# Editing a nanobody against a YARHG domain-containing protein

A tyrosine projected from a helix of the target, a YARHG domain-containing protein from *Methylobacterium*, amid glutamates and nonpolar side chains. The structures and outcomes described here were computed, and remain plausible but untested predictions.

Target sequence: MAAAASIVLAGTLPALAQSCDELWYQRNLIYKEAGYCFKTANAIRSFGNAGCRFDNQADVPLSARDRAEVDSIRSMERSMRCAP

Starting nanobody: QVQLVESGGGLVQAGDSLRVSCAGSGFTGPIKKMGWFRQAPGKEREFVASILGRGFTKYADSVRGRFTISRDNAESMMYLQMNSLKPEDTAVYYCAAAERFRVSSNPQEAFEYWGQGTQVTVSS

Structure prediction before any mutation:
């Protein structure tokens, strides 16, 4: 009985829950596909700016579905205390 | 309408390499996330690897350094290269995909579509 409990704990996935880096990537992929022109080196390196159309994030025309996804991701980033 | 079909499973010896493939069809928009899960007999399905968008990858600790996930240029084919296979890697391997990001603490809930699986058996 004791050995089975140890194996289950080794299989739990706290490191496989969404990380701050993963949430950051998901949110910015939405903005990339919507045409945002990134400003930070990390975002430019990850996504590039080829073909981008909007210099201000507030001007990016997100669909209602995209906005809901962004809001959900930001809510999780806040609950995990990810950097702004 | 969305279909995911795995292939490339089989029987190999410990230490061998194997590549499994996933072909996707029927998507109505960009595929935002794809991944591999596995289920050994009598165990829960567990996360193996995922790939987002242009190449953000994530791996279970048990496979890191041995397995590599990738997507083709059209992003409808996904691969899992499995090196240095061990008997504990024996499982049915499932392809998974999503067209939408869904925030969840359960990795399986982040995926909308699932394949029927391909068997990988690693003998000692």
């Amino acid at each position: 009985m004791a050995a089975a409990a140890s194996i289950v704990l080794a299989g739990t996935l706290p490191a496989l829950a969404q990380s701050c880096d993963e949430l950051w990537y998901q949110r910015n992929l939405i903005y990339k596909e919507a045409g945002y022109c990134f400003k930070t080196a990390n975002a430019i390196r990850s996504f590039g700016n080829a073909g981008c159309r909007f210099d201000n994030q507030a001007d990016v025309p997100l669909s209602a579905r995209d906005r809901a996804e962004v809001d959900s991701i930001r809510s999780m980033e806040r609950s995990m205390r990810c950097a702004p | 309408q969305v279909q995911l079909v795995e292939s490339g499973g089989g029987l190999v010896q410990a230490g061998d390499s194997l590549r499994v493939s996933c072909a996707g069809s029927g998507f109505t928009g960009p595929i935002k996330k794809m991944g591999w899960f596995r289920q050994a007999p009598g165990k829960e399905r567990e996360f193996v690897a995922s790939i987002l968008g242009r190449g953000f990858t994530k791996y279970a600790d048990s496979v890191r350094g041995r397995f590599t996930i990738s997507r083709d240029n059209a992003e409808s084919m996904m691969y899992l290269q499995m090196n240095s296979l061990k008997p504990e890697d024996t499982a049915v391997y499932y392809c998974a995909a999503a067209e939408r990001f869904r925030v969840s603490s359960n990795p399986q809930e982040a995926f909308e579509y699932w394949g029927q699986g391909t068997q990988v058996t690693v003998s000692s």

Numbering ran sequentially along each chain, without an antibody scheme. Initially, the binder's CDR2 loop lay against that tyrosine, Tyr25, while CDR3 reached the target's Ile30, Ile73 and Met76. Binder lysines formed salt bridges with the target's Glu22 and Glu33. All edits were made in the binder.

## Round 1: P30T

Introducing P30T produced no appreciable shift in predicted binding. In CDR1, proline and threonine alike only grazed the target's Glu33, suggesting a peripheral position. Pro30 was retained.

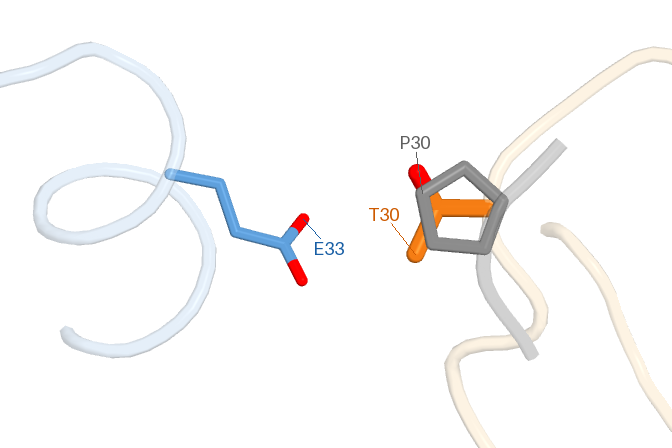
P30T near the target's Glu33, with the old side chain gray, the new one orange and target residues blue. Dashes in these pictures mark polar contacts in a single prediction; some don't hold up in repeat predictions, and the text doesn't count them.

## Round 2: L52I

The L52I variant was expected to bind more strongly than the best design so far. In CDR2, leucine had packed against the target's Tyr25; isoleucine also reached Glu22 and Gln26. Branching nearer the backbone probably fitted this helical surface more closely. The edit was carried forward.

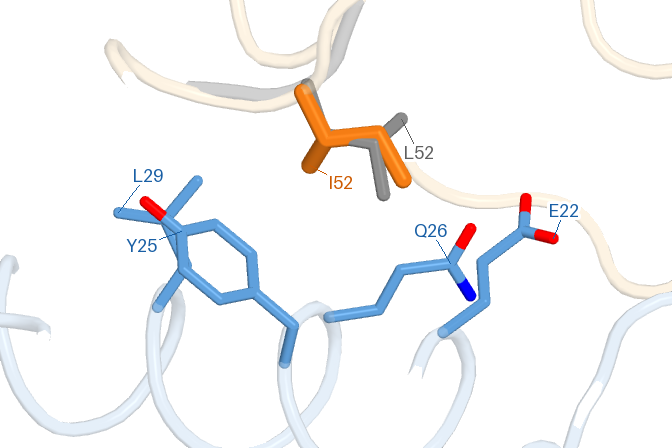
L52I with the target's Glu22, Tyr25, Gln26 and Leu29.

## Round 3: G55Q

The modelled consequence of G55Q was preserved binding. Where the CDR2 glycine had scarcely met the target's Tyr25, glutamine packed against it and hydrogen-bonded to the backbone of target Ser46. The cost of ordering and desolvating a flexible polar side chain may have offset these gains. Gly55 stayed.

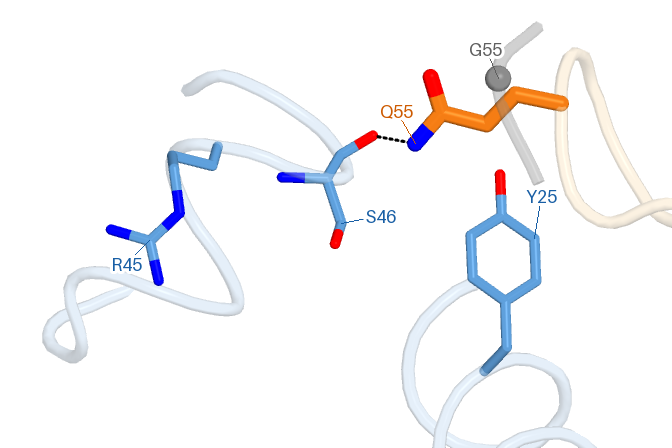
G55Q with the target's Tyr25, Arg45 and Ser46.

## Round 4: G55F

With G55F in place, the binder was predicted to match the best design so far. The ring, like glycine, merely brushed the target's Tyr25. Position 55 seemed to accept bulk without benefiting from it, and the edit was set aside.

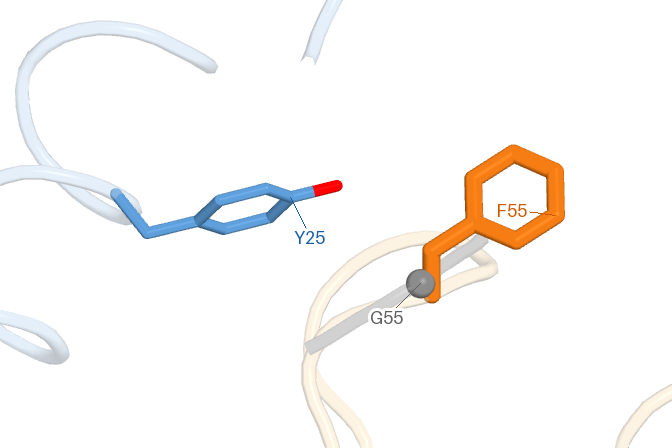
G55F beside the target's Tyr25.

## Round 5: F56L

Introducing F56L brought a steep decline in predicted binding. The CDR2 phenylalanine had covered the target's Asp21, Glu22 and Tyr25, whereas leucine missed Asp21. Elsewhere, the backbone hydrogen bond from binder Phe101 to target Glu69 disappeared. A broad, flat ring probably suited this surface better, and Phe56 was kept.

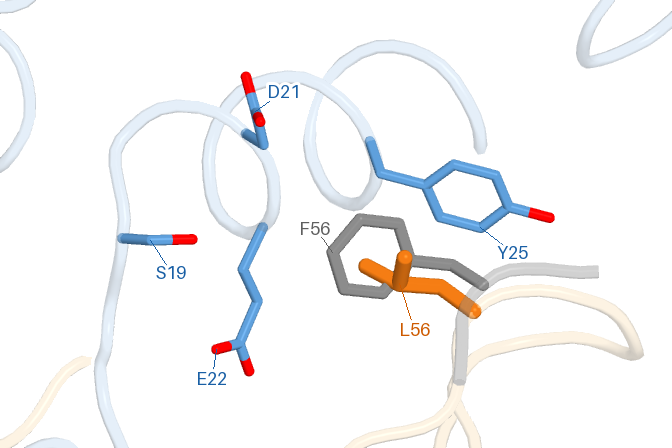
F56L with the target's Ser19, Asp21, Glu22 and Tyr25.

## Round 6: F101L

For the F101L variant, expected binding exceeded that of the best design so far. In CDR3, leucine maintained the packing against the target's Gln26, Leu29 and Ile30, but gave up contact with Ile73 and the backbone hydrogen bond to Glu69. Binder Ser104 gained a backbone hydrogen bond to target Gln18. The smaller side chain may have let the loop settle more comfortably, and it was adopted.

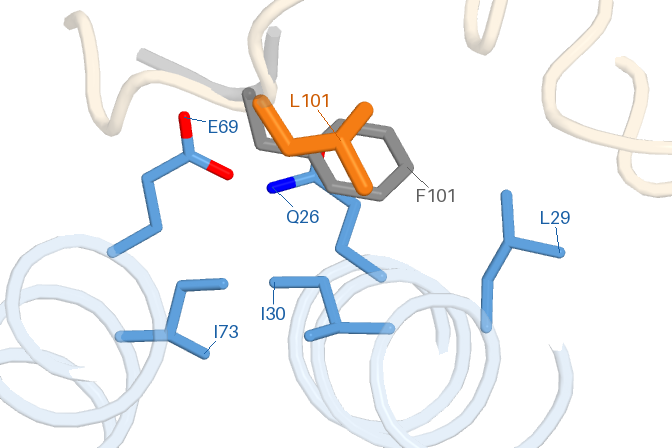
F101L with the target's Gln26, Leu29, Ile30, Glu69 and Ile73.

## Round 7: K32S, Y59F and L101F

Together, K32S, Y59F and L101F greatly weakened modelled binding. Serine in CDR1 forfeited the salt bridge to the target's Glu33, position 59 in CDR2 lost its faint contact with target Leu16, and the restored Phe101 packed against the same residues as leucine. The lost charge pair and the reversal of round 6 plausibly both contributed, although their shares could not be separated. None of the edits was kept.

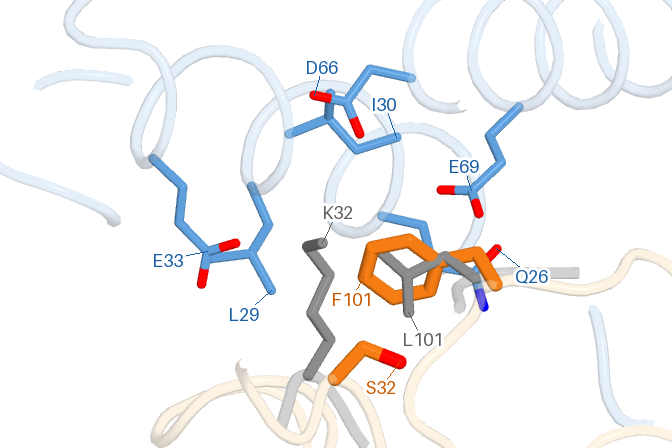
L101F and K32S with the target's Gln26, Leu29, Ile30, Glu33, Asp66 and Glu69.

## Round 8: S105I

Carrying S105I, the binder appeared in the model to equal the best design so far. Neither side chain at this CDR3 position made lasting contact with the target, so the added nonpolar surface presumably had nothing to bury against. Ser105 remained.

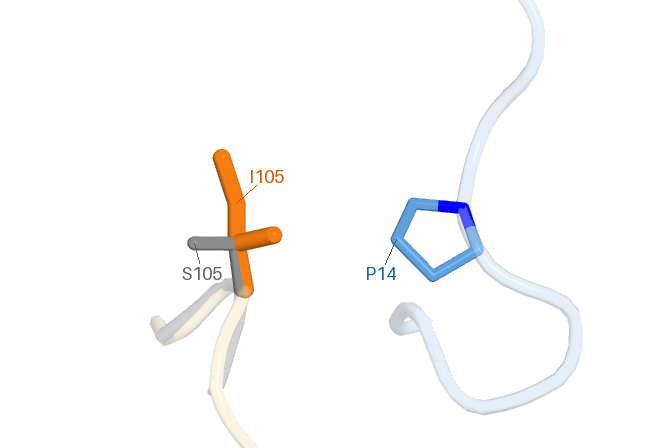
S105I and the target's Pro14.

## Round 9: V103F

Introducing V103F led to a large drop in predicted binding. The CDR3 valine had rested on the target's Ser72, Ile73 and Met76; phenylalanine additionally reached Gln18 and Leu23. However, binder Ser104 lost its backbone hydrogen bond to Gln18, suggesting that the ring was accommodated at the loop's expense. Val103 was retained.

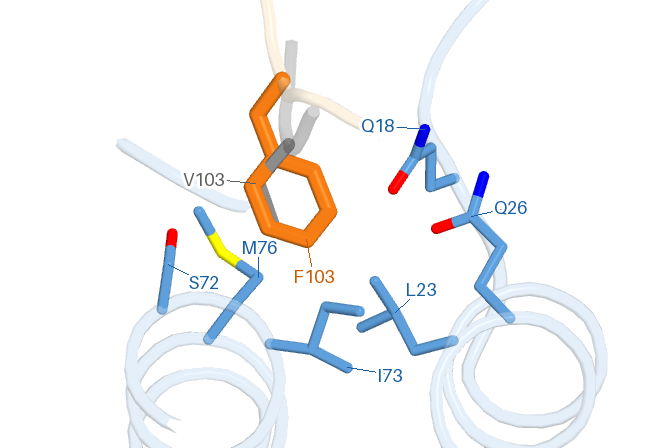
V103F with the target's Gln18, Leu23, Gln26, Ser72, Ile73 and Met76.

## Round 10: R54K, Q108A and A110L

The variant combining R54K, Q108A and A110L was expected to bind more tightly than the best design so far. In CDR2, Arg54 had hydrogen-bonded to the backbone of the target's Phe47 but lay near the like charge of the target's Lys32. Lysine did neither, only skimming target Tyr25. In CDR3, position 108 still made no stable contact, while Leu110 newly packed against target Gln18.

Hydrogen bonds also appeared from binder Lys33 to target Gln26 and from the backbone of binder Arg102 to Gln18. Reduced repulsion and added packing were both possible explanations, but no edit was tested alone. All three were carried forward.

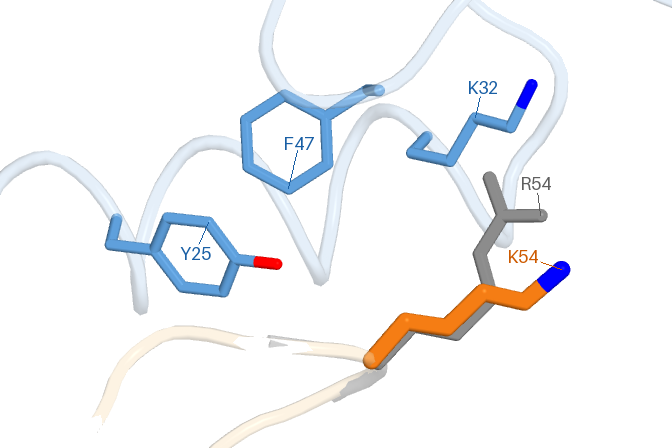
R54K with the target's Tyr25, Lys32 and Phe47.

## Round 11: I52R, K58R and R100T

The computed consequence of I52R, K58R and R100T was severely weakened binding, though the model could not place this binder reliably. Previously, Ile52 had packed around the target's Tyr25, Lys58 in CDR2 had paired with target Glu22, and Arg100 in CDR3 with target Glu69. The new contacts, and hence the cause, remained uncertain. The set was discarded.

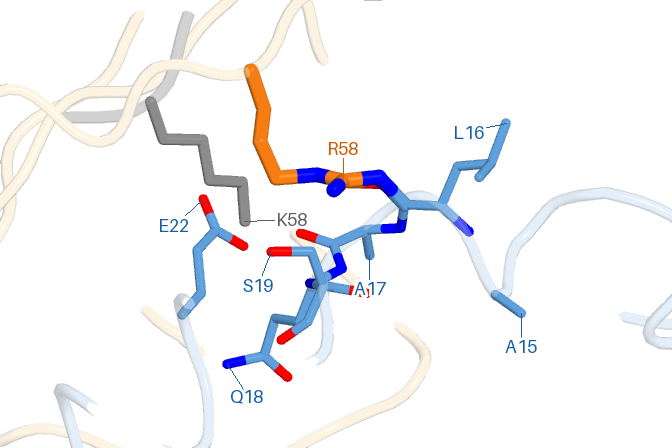
K58R with the target's Ala15, Leu16, Ala17, Gln18, Ser19 and Glu22.

## Round 12: L101Y

With L101Y in place, the binder was predicted to fall far short of the best design so far. Tyrosine still met the target's Gln26, Leu29 and Ile30, but the backbone hydrogen bond to Glu69, which leucine made in the current design, was absent. As with phenylalanine, an aromatic ring seemed a poorer fit, and the hydroxyl may have been costly beside nonpolar residues. Leu101 stayed.

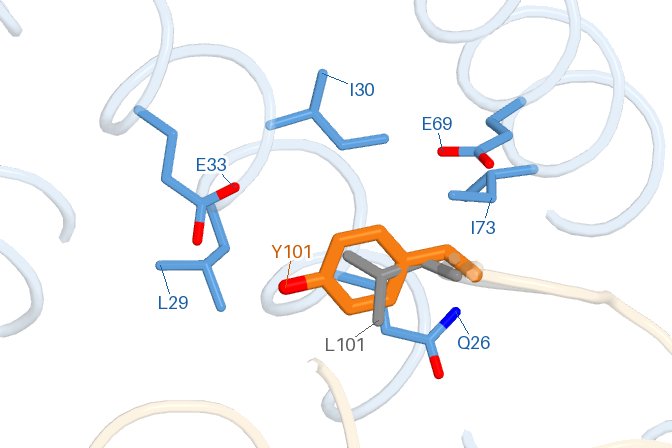
L101Y with the target's Gln26, Leu29, Ile30, Glu33, Glu69 and Ile73.

## Round 13: R100L, L101V and S104A

Introducing R100L, L101V and S104A in CDR3 sharply reduced predicted binding. Leu100 escaped the like charge of the target's Arg65 but surrendered the Glu69 salt bridge. Val101 traded the target's Leu29 and Ile30 for Glu69 and Ile73, while Ala104 added a backbone hydrogen bond with target Ala17. The losses probably outweighed the gains, though no single edit could be blamed. None was adopted.

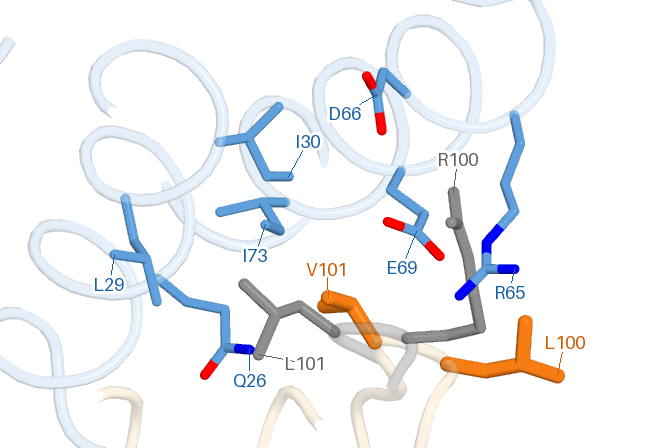
L101V and R100L with the target's Gln26, Leu29, Ile30, Arg65, Asp66, Glu69 and Ile73.

## Round 14: K32V

For the K32V variant, expected binding was much weaker than for the best design so far. Lysine had both packed against the target's Glu33 and paired with its charge; valine hardly reached even target Leu29. Consistent with round 7, the position appeared to need a long, positive side chain. Lys32 was kept.

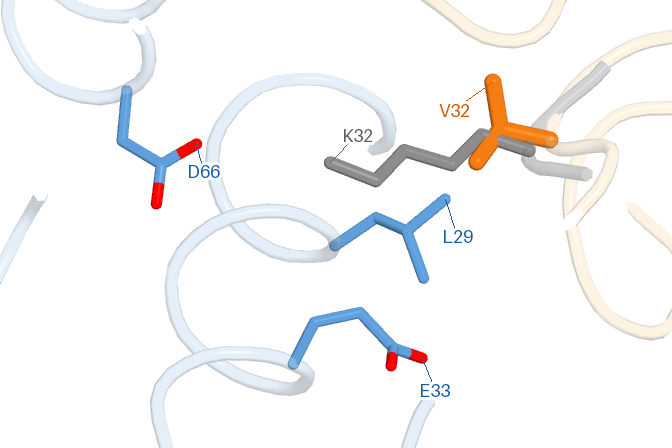
K32V with the target's Leu29, Glu33 and Asp66.

## Round 15: V103N

V103N resulted in greatly weakened binding in the model. Asparagine retained the target's Ile73 but lost Ser72 and Met76, and the binder shifted, breaking contacts with target Leu16, Gln26 and Glu33. Taken with round 9, this suggested that the patch required a side chain both compact and nonpolar. Val103 remained.

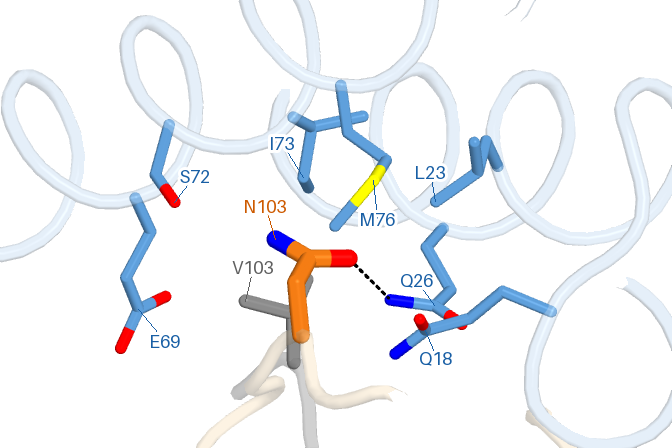
V103N with the target's Gln18, Leu23, Gln26, Glu69, Ser72, Ile73 and Met76.

## Round 16: I52F

With I52F, the binder was predicted to perform far below the best design so far. Phenylalanine touched the target's Glu22, Tyr25 and Gln26 just as isoleucine had, so these contacts did not explain the decline. Binder Leu101 lost target Leu29, possibly because the ring crowded the interface. Ile52 was retained.

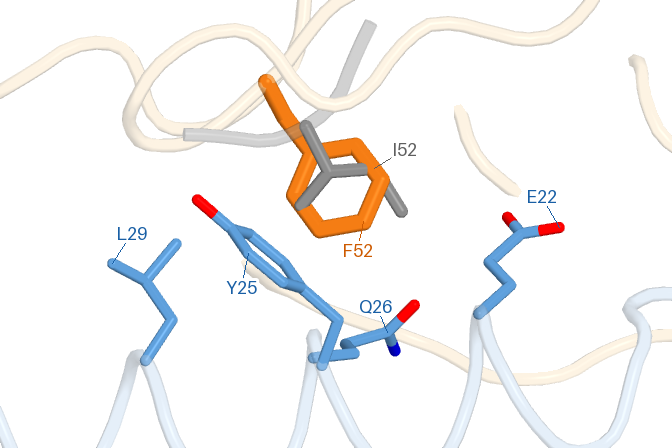
I52F with the target's Glu22, Tyr25, Gln26 and Leu29.

## The best design and what the target favored

The best design overall emerged in round 10 and carried L52I, R54K, F101L, Q108A and A110L. It was predicted to bind far better than the starting nanobody, through a confidently modelled interface.

Final sequence: QVQLVESGGGLVQAGDSLRVSCAGSGFTGPIKKMGWFRQAPGKEREFVASIIGKGFTKYADSVRGRFTISRDNAESMMYLQMNSLKPEDTAVYYCAAAERLRVSSNPAELFEYWGQGTQVTVSS

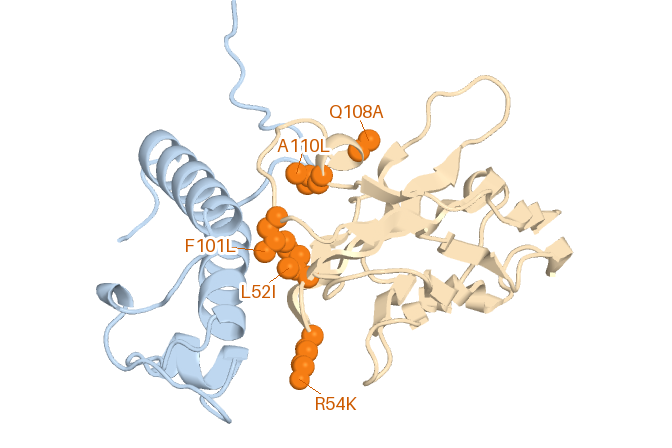
The final complex, with the target pale blue, the binder pale orange and side chains differing from the start as orange spheres.

The predictions favored closely fitted nonpolar side chains on the binder: isoleucine at 52 and an aromatic ring at 56 against the target's Tyr25, leucine at 101 against its Leu29 and Ile30, and valine at 103 against its Ile73 and Met76. They also favored a positive charge at binder position 32, facing target Glu33. The binder's Lys33 and Lys58 paired with target Glu22, and its Arg100 with target Glu69, although these were not tested individually. Likewise, the binder's Lys54, Ala108 and Leu110 were supported only as a group.

The edits tried at binder positions 30, 55 and 105 offered no predicted gain. The changes to avoid, according to the model, were aromatic rings at 52, 101 or 103, a polar side chain at 103, exchanging the ring at 56 for leucine, and replacing Lys32 with a short, neutral residue.